# Substitutions in a minibinder against a Streptomyces NTF2 family protein

The target is a nuclear transport factor 2 family protein from Streptomyces.

Target sequence: MTETQSRTVQKTGEAPGWVTELYACFDRMDQEAMLAHFSDDARIRFGNSEPTVGPEEIRVRFAATADTIRRTAHTFTQVWESNGWAMLLADVEYTCHNEKVMSLPAATVLHRRADGLIDDMQVFVDVTPLFAP

Starting binder sequence: SPEIEEFYRILRRAADEGSADILVELFRRAIEYSRERGDDNMVKFLEILLRSFQNGVPLSVIVKALRVVIDVLEEQ

Predicted structure:
Amino acid sequence: MTETQSRTVQKTGEAPGWVTELYACFDRMDQEAMLAHFSDDARIRFGNSEPTVGPEEIRVRFAATADTIRRTAHTFTQVWESNGWAMLLADVEYTCHNEKVMSLPAATVLHRRADGLIDDMQVFVDVTPLFAP
Amino acid sequence: SPEIEEFYRILRRAADEGSADILVELFRRAIEYSRERGDDNMVKFLEILLRSFQNGVPLSVIVKALRVVIDVLEEQ
């Protein structure tokens, strides 16, 4: 029988430690720190894009994102966890290199292996407004 | 909640059979149910998923995300 931990995060600063550590990497756009959280066979899909699989594809996609985005700030309002899966609900503030700033809602589903490495991640977000003229 | 679980079951079945218009209406009904209960996080979550579905994210990916939340709710 698997003992499952169910968690609800209702306000900023109460996210599980592993969420905070992971998103500190994303928020500061630290490519190598970010990649260290993923398995060698990890797949990541942003929005309706084609998935990236493995560290080299993920690195290329992250670098392309970093060309536009200087940093983010994730504010989590809900975290659901069950059996290695997590759903993370957040508002994300984007600060672009061209000084554009905006916040967009995002949901993320991901799976963590027993060793803590992420092997599957889907971000549900519509970034169209970020790239609008 | 039993109503969100029923929505998931219908959505999962509809993934194999339904049209996009039917699925959008099911999402809207679940959002309205959650709004009436004051469950702001569920409203936000479902609105994000509906937007993603309309933007072309495969329904199978949407259903997987719902499954994670349903599993947590069933354990409470």

All structures and binding outcomes here were computed rather than measured.

Design 1. F45→R replaced a residue in the binder's third helix that lay against the target's W80, M87 and L89. The predicted outcome was a large loss in binding relative to the starting design, the running best. No reliable pose emerged, probably because this nonpolar patch of sheet offered nothing to offset a buried charge.

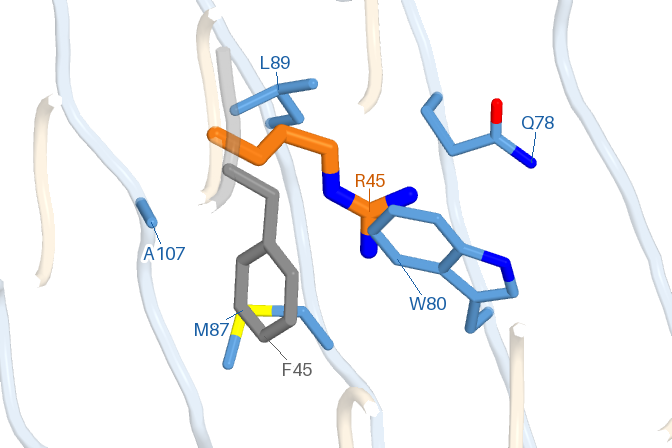
F45→R laid onto the earlier design's pose, with the old side chain gray, the new one orange, and target residues including W80, M87 and L89 blue. Each close-up shows one of several predicted models, with close polar atoms joined by dashes; the text goes by what most predictions agree on, which may be fewer bonds.

Design 2. F45→P/P58→E changed the same phenylalanine and a loop proline that touched the target's R45. This binder was predicted to fall far short of the running best. It had no dependable pose. Proline could have disrupted the third helix, although the loop substitution may also have contributed.

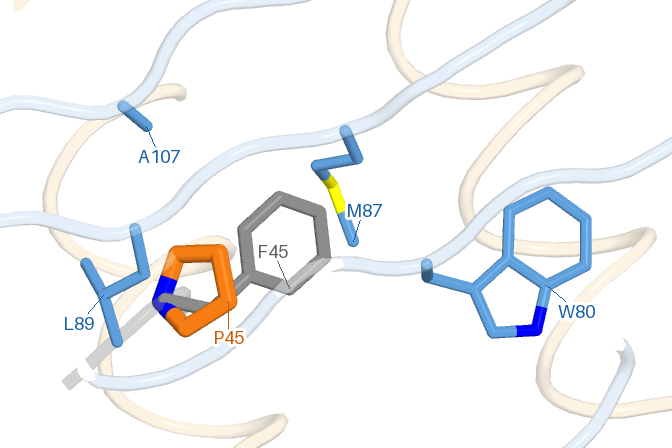
F45→P beside the target's W80, M87, L89 and A107.

Design 3. K44→M/N55→Q changed two third-helix residues. K44 had touched the target's L89 and P105 and formed a salt bridge with D91, while N55 had hydrogen-bonded to the target's D126 and, through backbone, N48. The new form was expected to grip about as tightly as the running best. M44 rested on the target's A90 and P105, and Q55 kept only the bond to D126, suggesting that the salt bridge was dispensable.

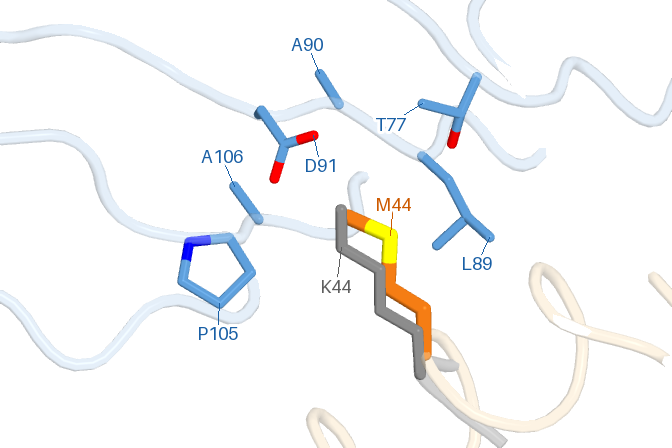
K44→M near the target's L89, A90, D91 and P105.

Design 4. N55→V alone replaced the asparagine bonded to the target's N48 and D126. The predicted result was essentially no change. Valine retained the backbone bond to N48 and simply leaned on D126, so the side-chain hydrogen bond apparently added little.

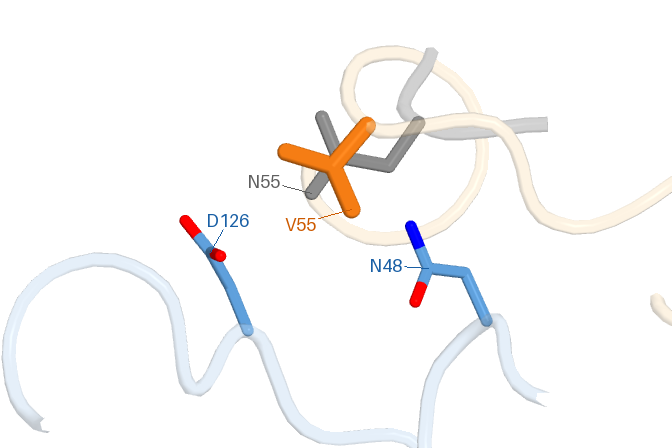
N55→V with the target's N48 and D126.

Design 5. E75→T shortened a residue at the end of the binder's fourth helix that hydrogen-bonded to the target's T4, S6 and S82. In the model, this binder matched the running best. Only the bond to S6 survived. Polar contacts at an interface's edge compete with water, which may explain why the others were not missed.

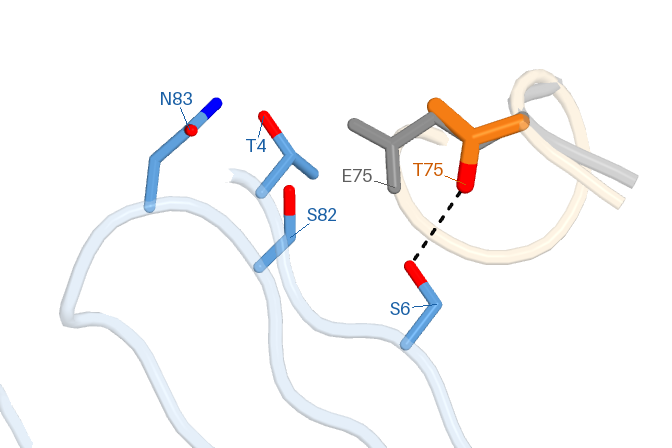
E75→T near the target's T4, S6 and S82.

Design 6. I48→N/S52→A altered the third helix, where I48 sat against the target's P105, A106, A107 and F124, and S52 only grazed F124 and V125. This form was predicted to hold the target far more weakly. It could not be placed with confidence. A polar amide on that nonpolar surface was the likelier cause, but neither substitution was tested alone.

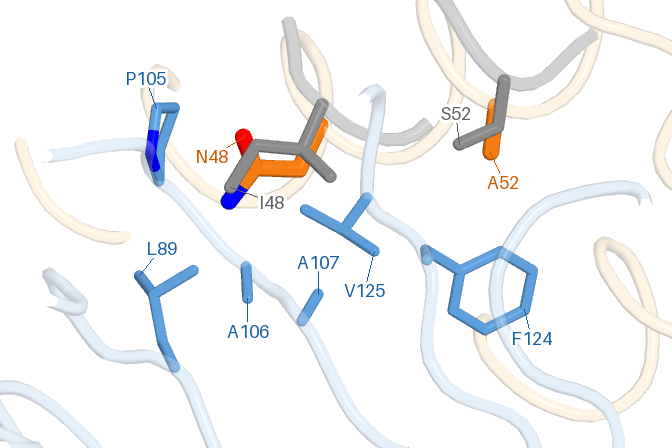
I48→N/S52→A with the target's P105, A106, A107, F124 and V125.

Design 7. K44→I replaced the lysine that reached the target's L89, D91 and P105. The computed effect on binding was negligible. Isoleucine touched only L89, and the binder's N41 and E75 each lost a hydrogen bond. As in design 3, the position seemed not to need a charge.

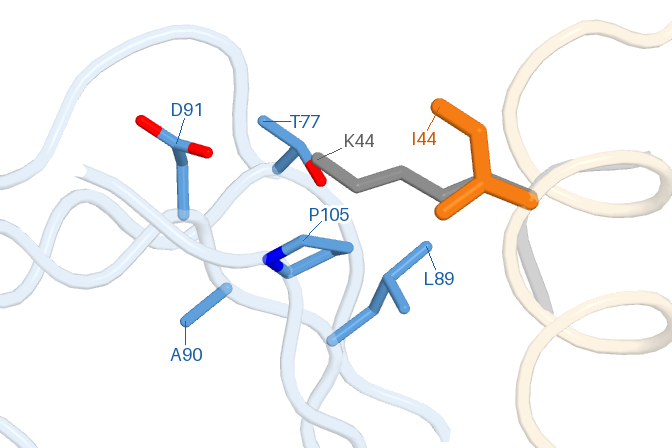
K44→I beside the target's L89, D91 and P105.

Design 8. N55→H put a ring in place of the amide that bonded to the target's D126. The binder was predicted to perform on a par with the running best. Like valine, histidine rested on D126 and kept the backbone bond to the target's N48, an interaction that needs no particular side chain.

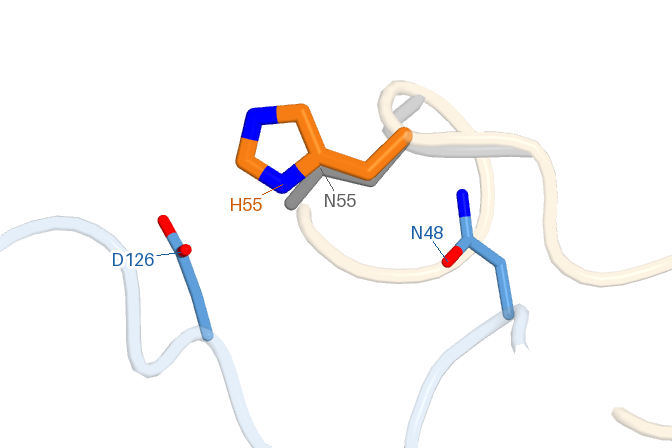
N55→H with the target's N48 and D126.

Design 9. N41→T changed a third-helix residue that hydrogen-bonded to the target's T77 and Q78 and touched L89. The modelled grip stayed about the same. Threonine reached only Q78, still with a hydrogen bond, while packing shifted around the binder's F45. The bonds to T77 therefore looked expendable.

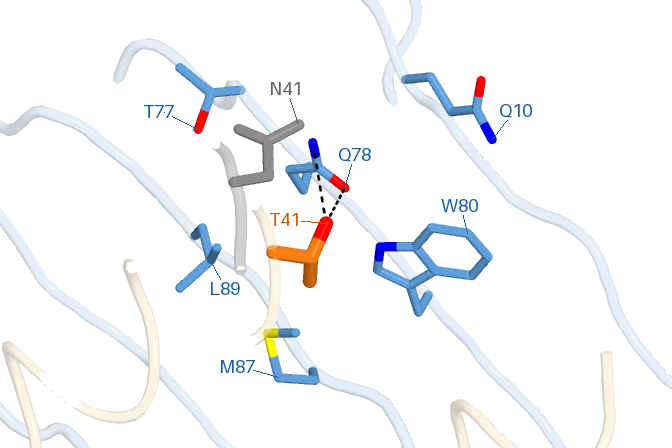
N41→T near the target's T77, Q78, W80 and L89.

Design 10. V61→G/V72→T replaced two fourth-helix valines, the first lying on the target's Q122 and F124 and the second on S6, W80 and E81. The predicted outcome was no appreciable change. G61 scarcely reached the target, whereas T72, similar in shape to valine, kept the old contacts and added S82. The binder's V57 also gained contact with the target's G47 and F124, perhaps compensating for the missing side chain.

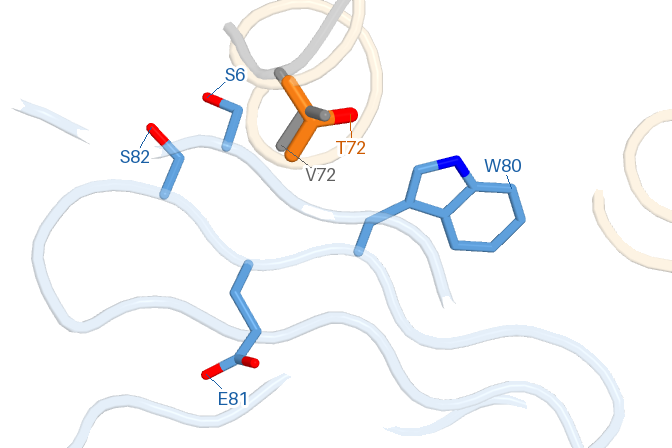
V72→T with the target's S6, W80, E81 and S82.

Design 11. E3→D/V72→I combined a first-helix position that had no steady target contact with the valine on the target's S6, W80 and E81. This binder was predicted to outperform the running best, and both substitutions were carried forward. D3 stayed clear of the interface. I72 touched the target's W80, E81, S82, W85 and A86 and made a backbone hydrogen bond with R7, while the binder's N41 and L73 gained contact with W80 and F45 lost it. Fuller packing by the larger isoleucine was a plausible explanation, though it was not isolated.

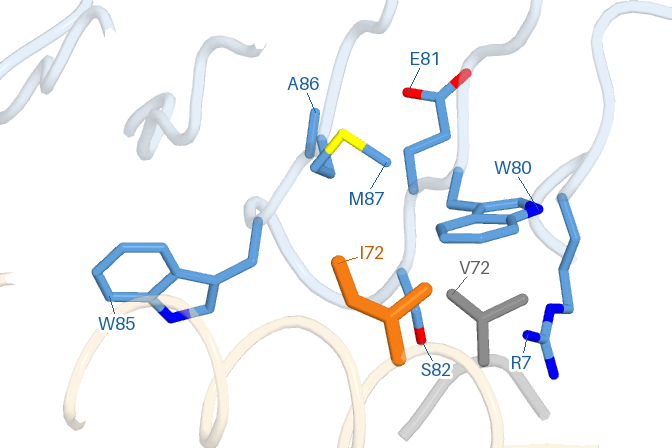
V72→I among the target's R7, W80, E81, S82, W85 and A86.

Design 12. V61→T added a hydroxyl where the binder met the target's Q122 and F124. This form was expected to bind about as tightly as the new running best. Threonine kept both contacts. Together with the earlier glycine, it suggested that position 61 made few demands.

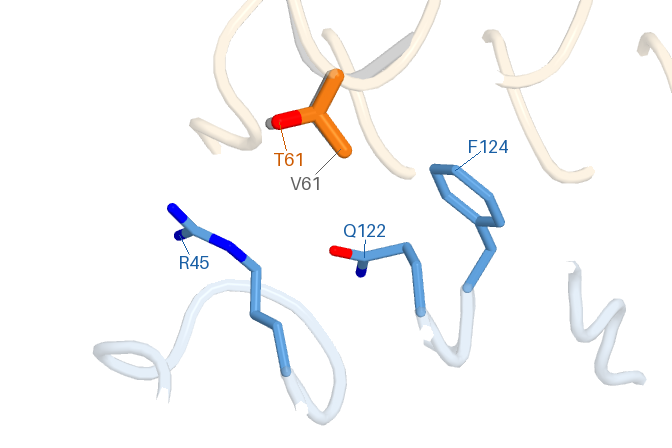
V61→T beside the target's R45, Q122 and F124.

Design 13. F45→V shrank the phenylalanine, which in the running best touched the target's M87 and A107 but no longer W80. The predicted outcome was an improvement, and this design became the running best. V45 settled on the target's W80, M87 and L89, and the binder's S52 and I62 gained contact with F124. The binder's R51 and N55 lost their interactions with the target's D126, and V57 left N48. A compact nonpolar side chain probably let the helices seat better on the sheet, outweighing those losses at the rim.

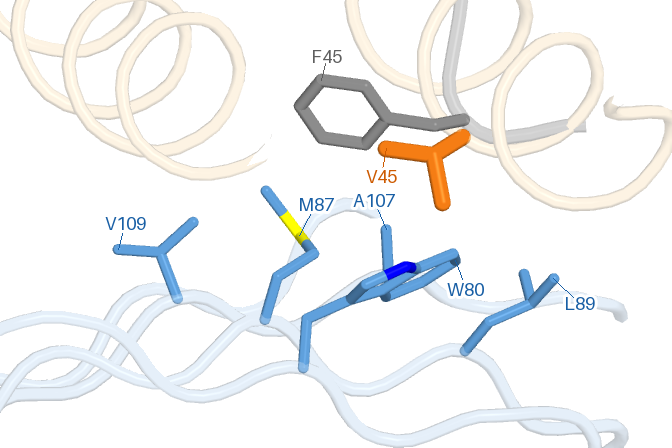
F45→V against the target's W80, M87, L89 and A107.

Design 14. M42→F/N55→Y introduced two aromatic rings into the third helix, where M42 touched the target's W80 and N55 retained only its backbone bond to N48. This binder was predicted to underperform the running best. F42 still met W80, and Y55 kept the bond while spreading over the target's G47, N48, V125 and D126, but the binder's I62 left F124. The added bulk may have disturbed the central packing, and either ring could have been responsible.

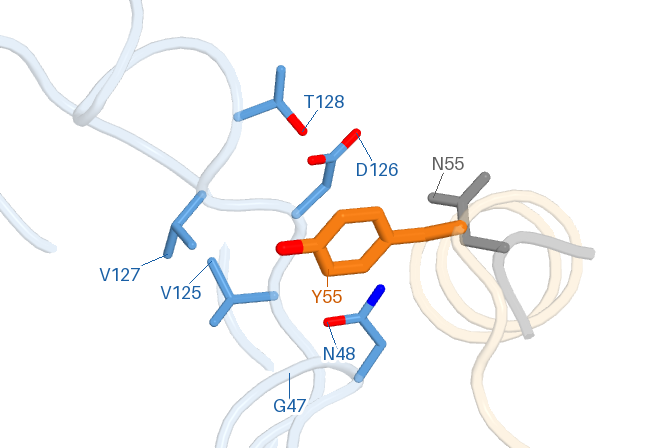
N55→Y with the target's G47, N48, V125 and D126.

Design 15. V45→L/K64→G changed the valine on the target's W80, M87 and L89, along with a fourth-helix lysine that lay on W85 and formed a salt bridge with D120. The computed grip was weaker. L45 touched the same three residues, but G64 made no lasting contact. The binder's S52 and I62 lost the target's F124 while the rim contacts returned, reversing the shift in design 13. Leucine's extra size, the lost lysine contacts or glycine's poor helix propensity could each have contributed.

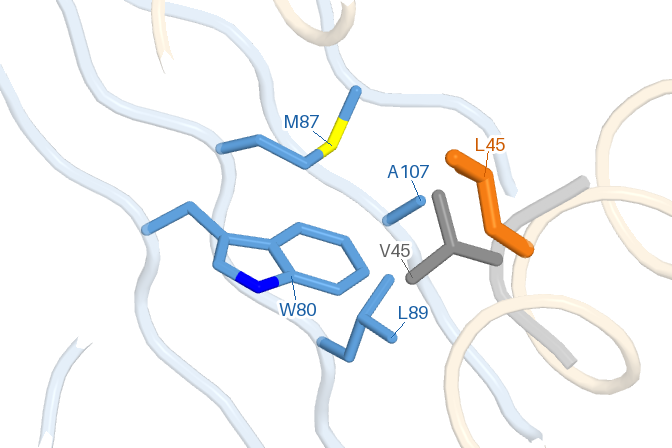
V45→L against the target's W80, M87, L89 and A107.

Design 16. D3→E/E75→Q restored the original residue at the non-contacting position 3 and neutralized the glutamate bonded to the target's S82. The predicted result was little or no change. Q75 kept that bond and added one to the backbone of the target's E81, so the charge seemed unnecessary. E3 again had no steady contact, and its harmless return pointed toward I72 as the source of the gain in design 11.

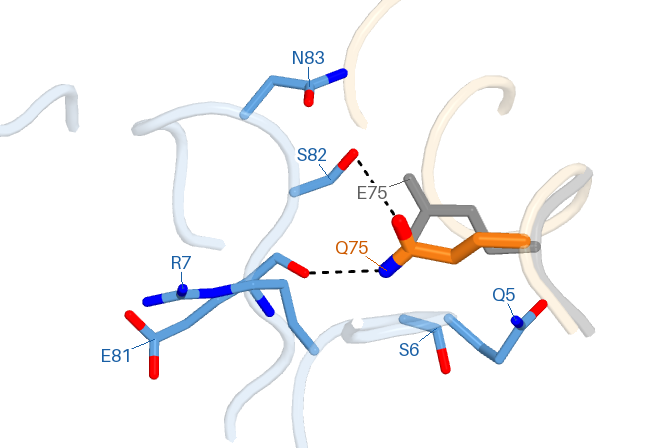
E75→Q near the target's E81, S82 and N83.

Design 17. N41→H replaced the asparagine that now hydrogen-bonded to the target's Q78 and touched W80 and L89. This binder was modelled as equal to the running best. Histidine reproduced all those contacts, which likely explained the result. The binder's K44 traded its salt bridge with the target's D91 for contact with P105 at no evident cost.

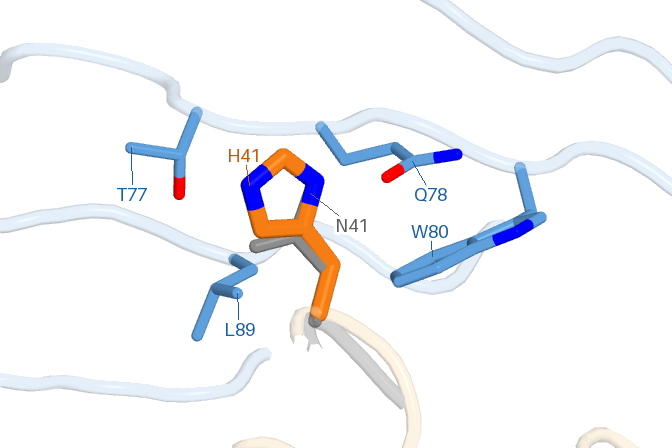
N41→H with the target's Q78, W80 and L89.

The best binder overall was design 13, carrying E3→D/F45→V/V72→I. It was predicted to bind far better than the starting design, with a confidently modelled interface.

Final binder sequence: SPDIEEFYRILRRAADEGSADILVELFRRAIEYSRERGDDNMVKVLEILLRSFQNGVPLSVIVKALRVVIDILEEQ

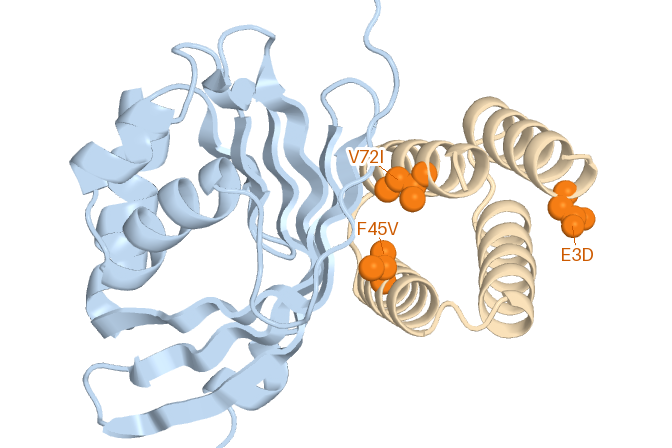
The final complex, with the target pale blue, the binder pale orange, and the side chains that differ from the start as orange spheres.

The predictions favored nonpolar packing by the binder's third and fourth helices across the target's sheet. Binder position 45 did best with a compact valine on the target's W80, M87 and L89, and position 72 with isoleucine beside W80. The binder's I48 covered the target's P105, A106, A107 and F124 and appeared to need its hydrophobic character. The binder's L49, S52, V61, I62 and A65 also gathered around F124, and contact from I62 was lost in both weaker variants of design 13. The binder's K64, spanning the target's W85 and D120, seemed worth keeping, although it was never changed alone.

Binder positions 41, 44, 55, 61 and 75 accepted several side chains with little predicted effect, and individual polar contacts there mattered little. The predictions argued against charge at position 45 and, from paired substitutions only, against proline at 45, asparagine at 48, aromatic rings at both 42 and 55, and leucine at 45 combined with glycine at 64.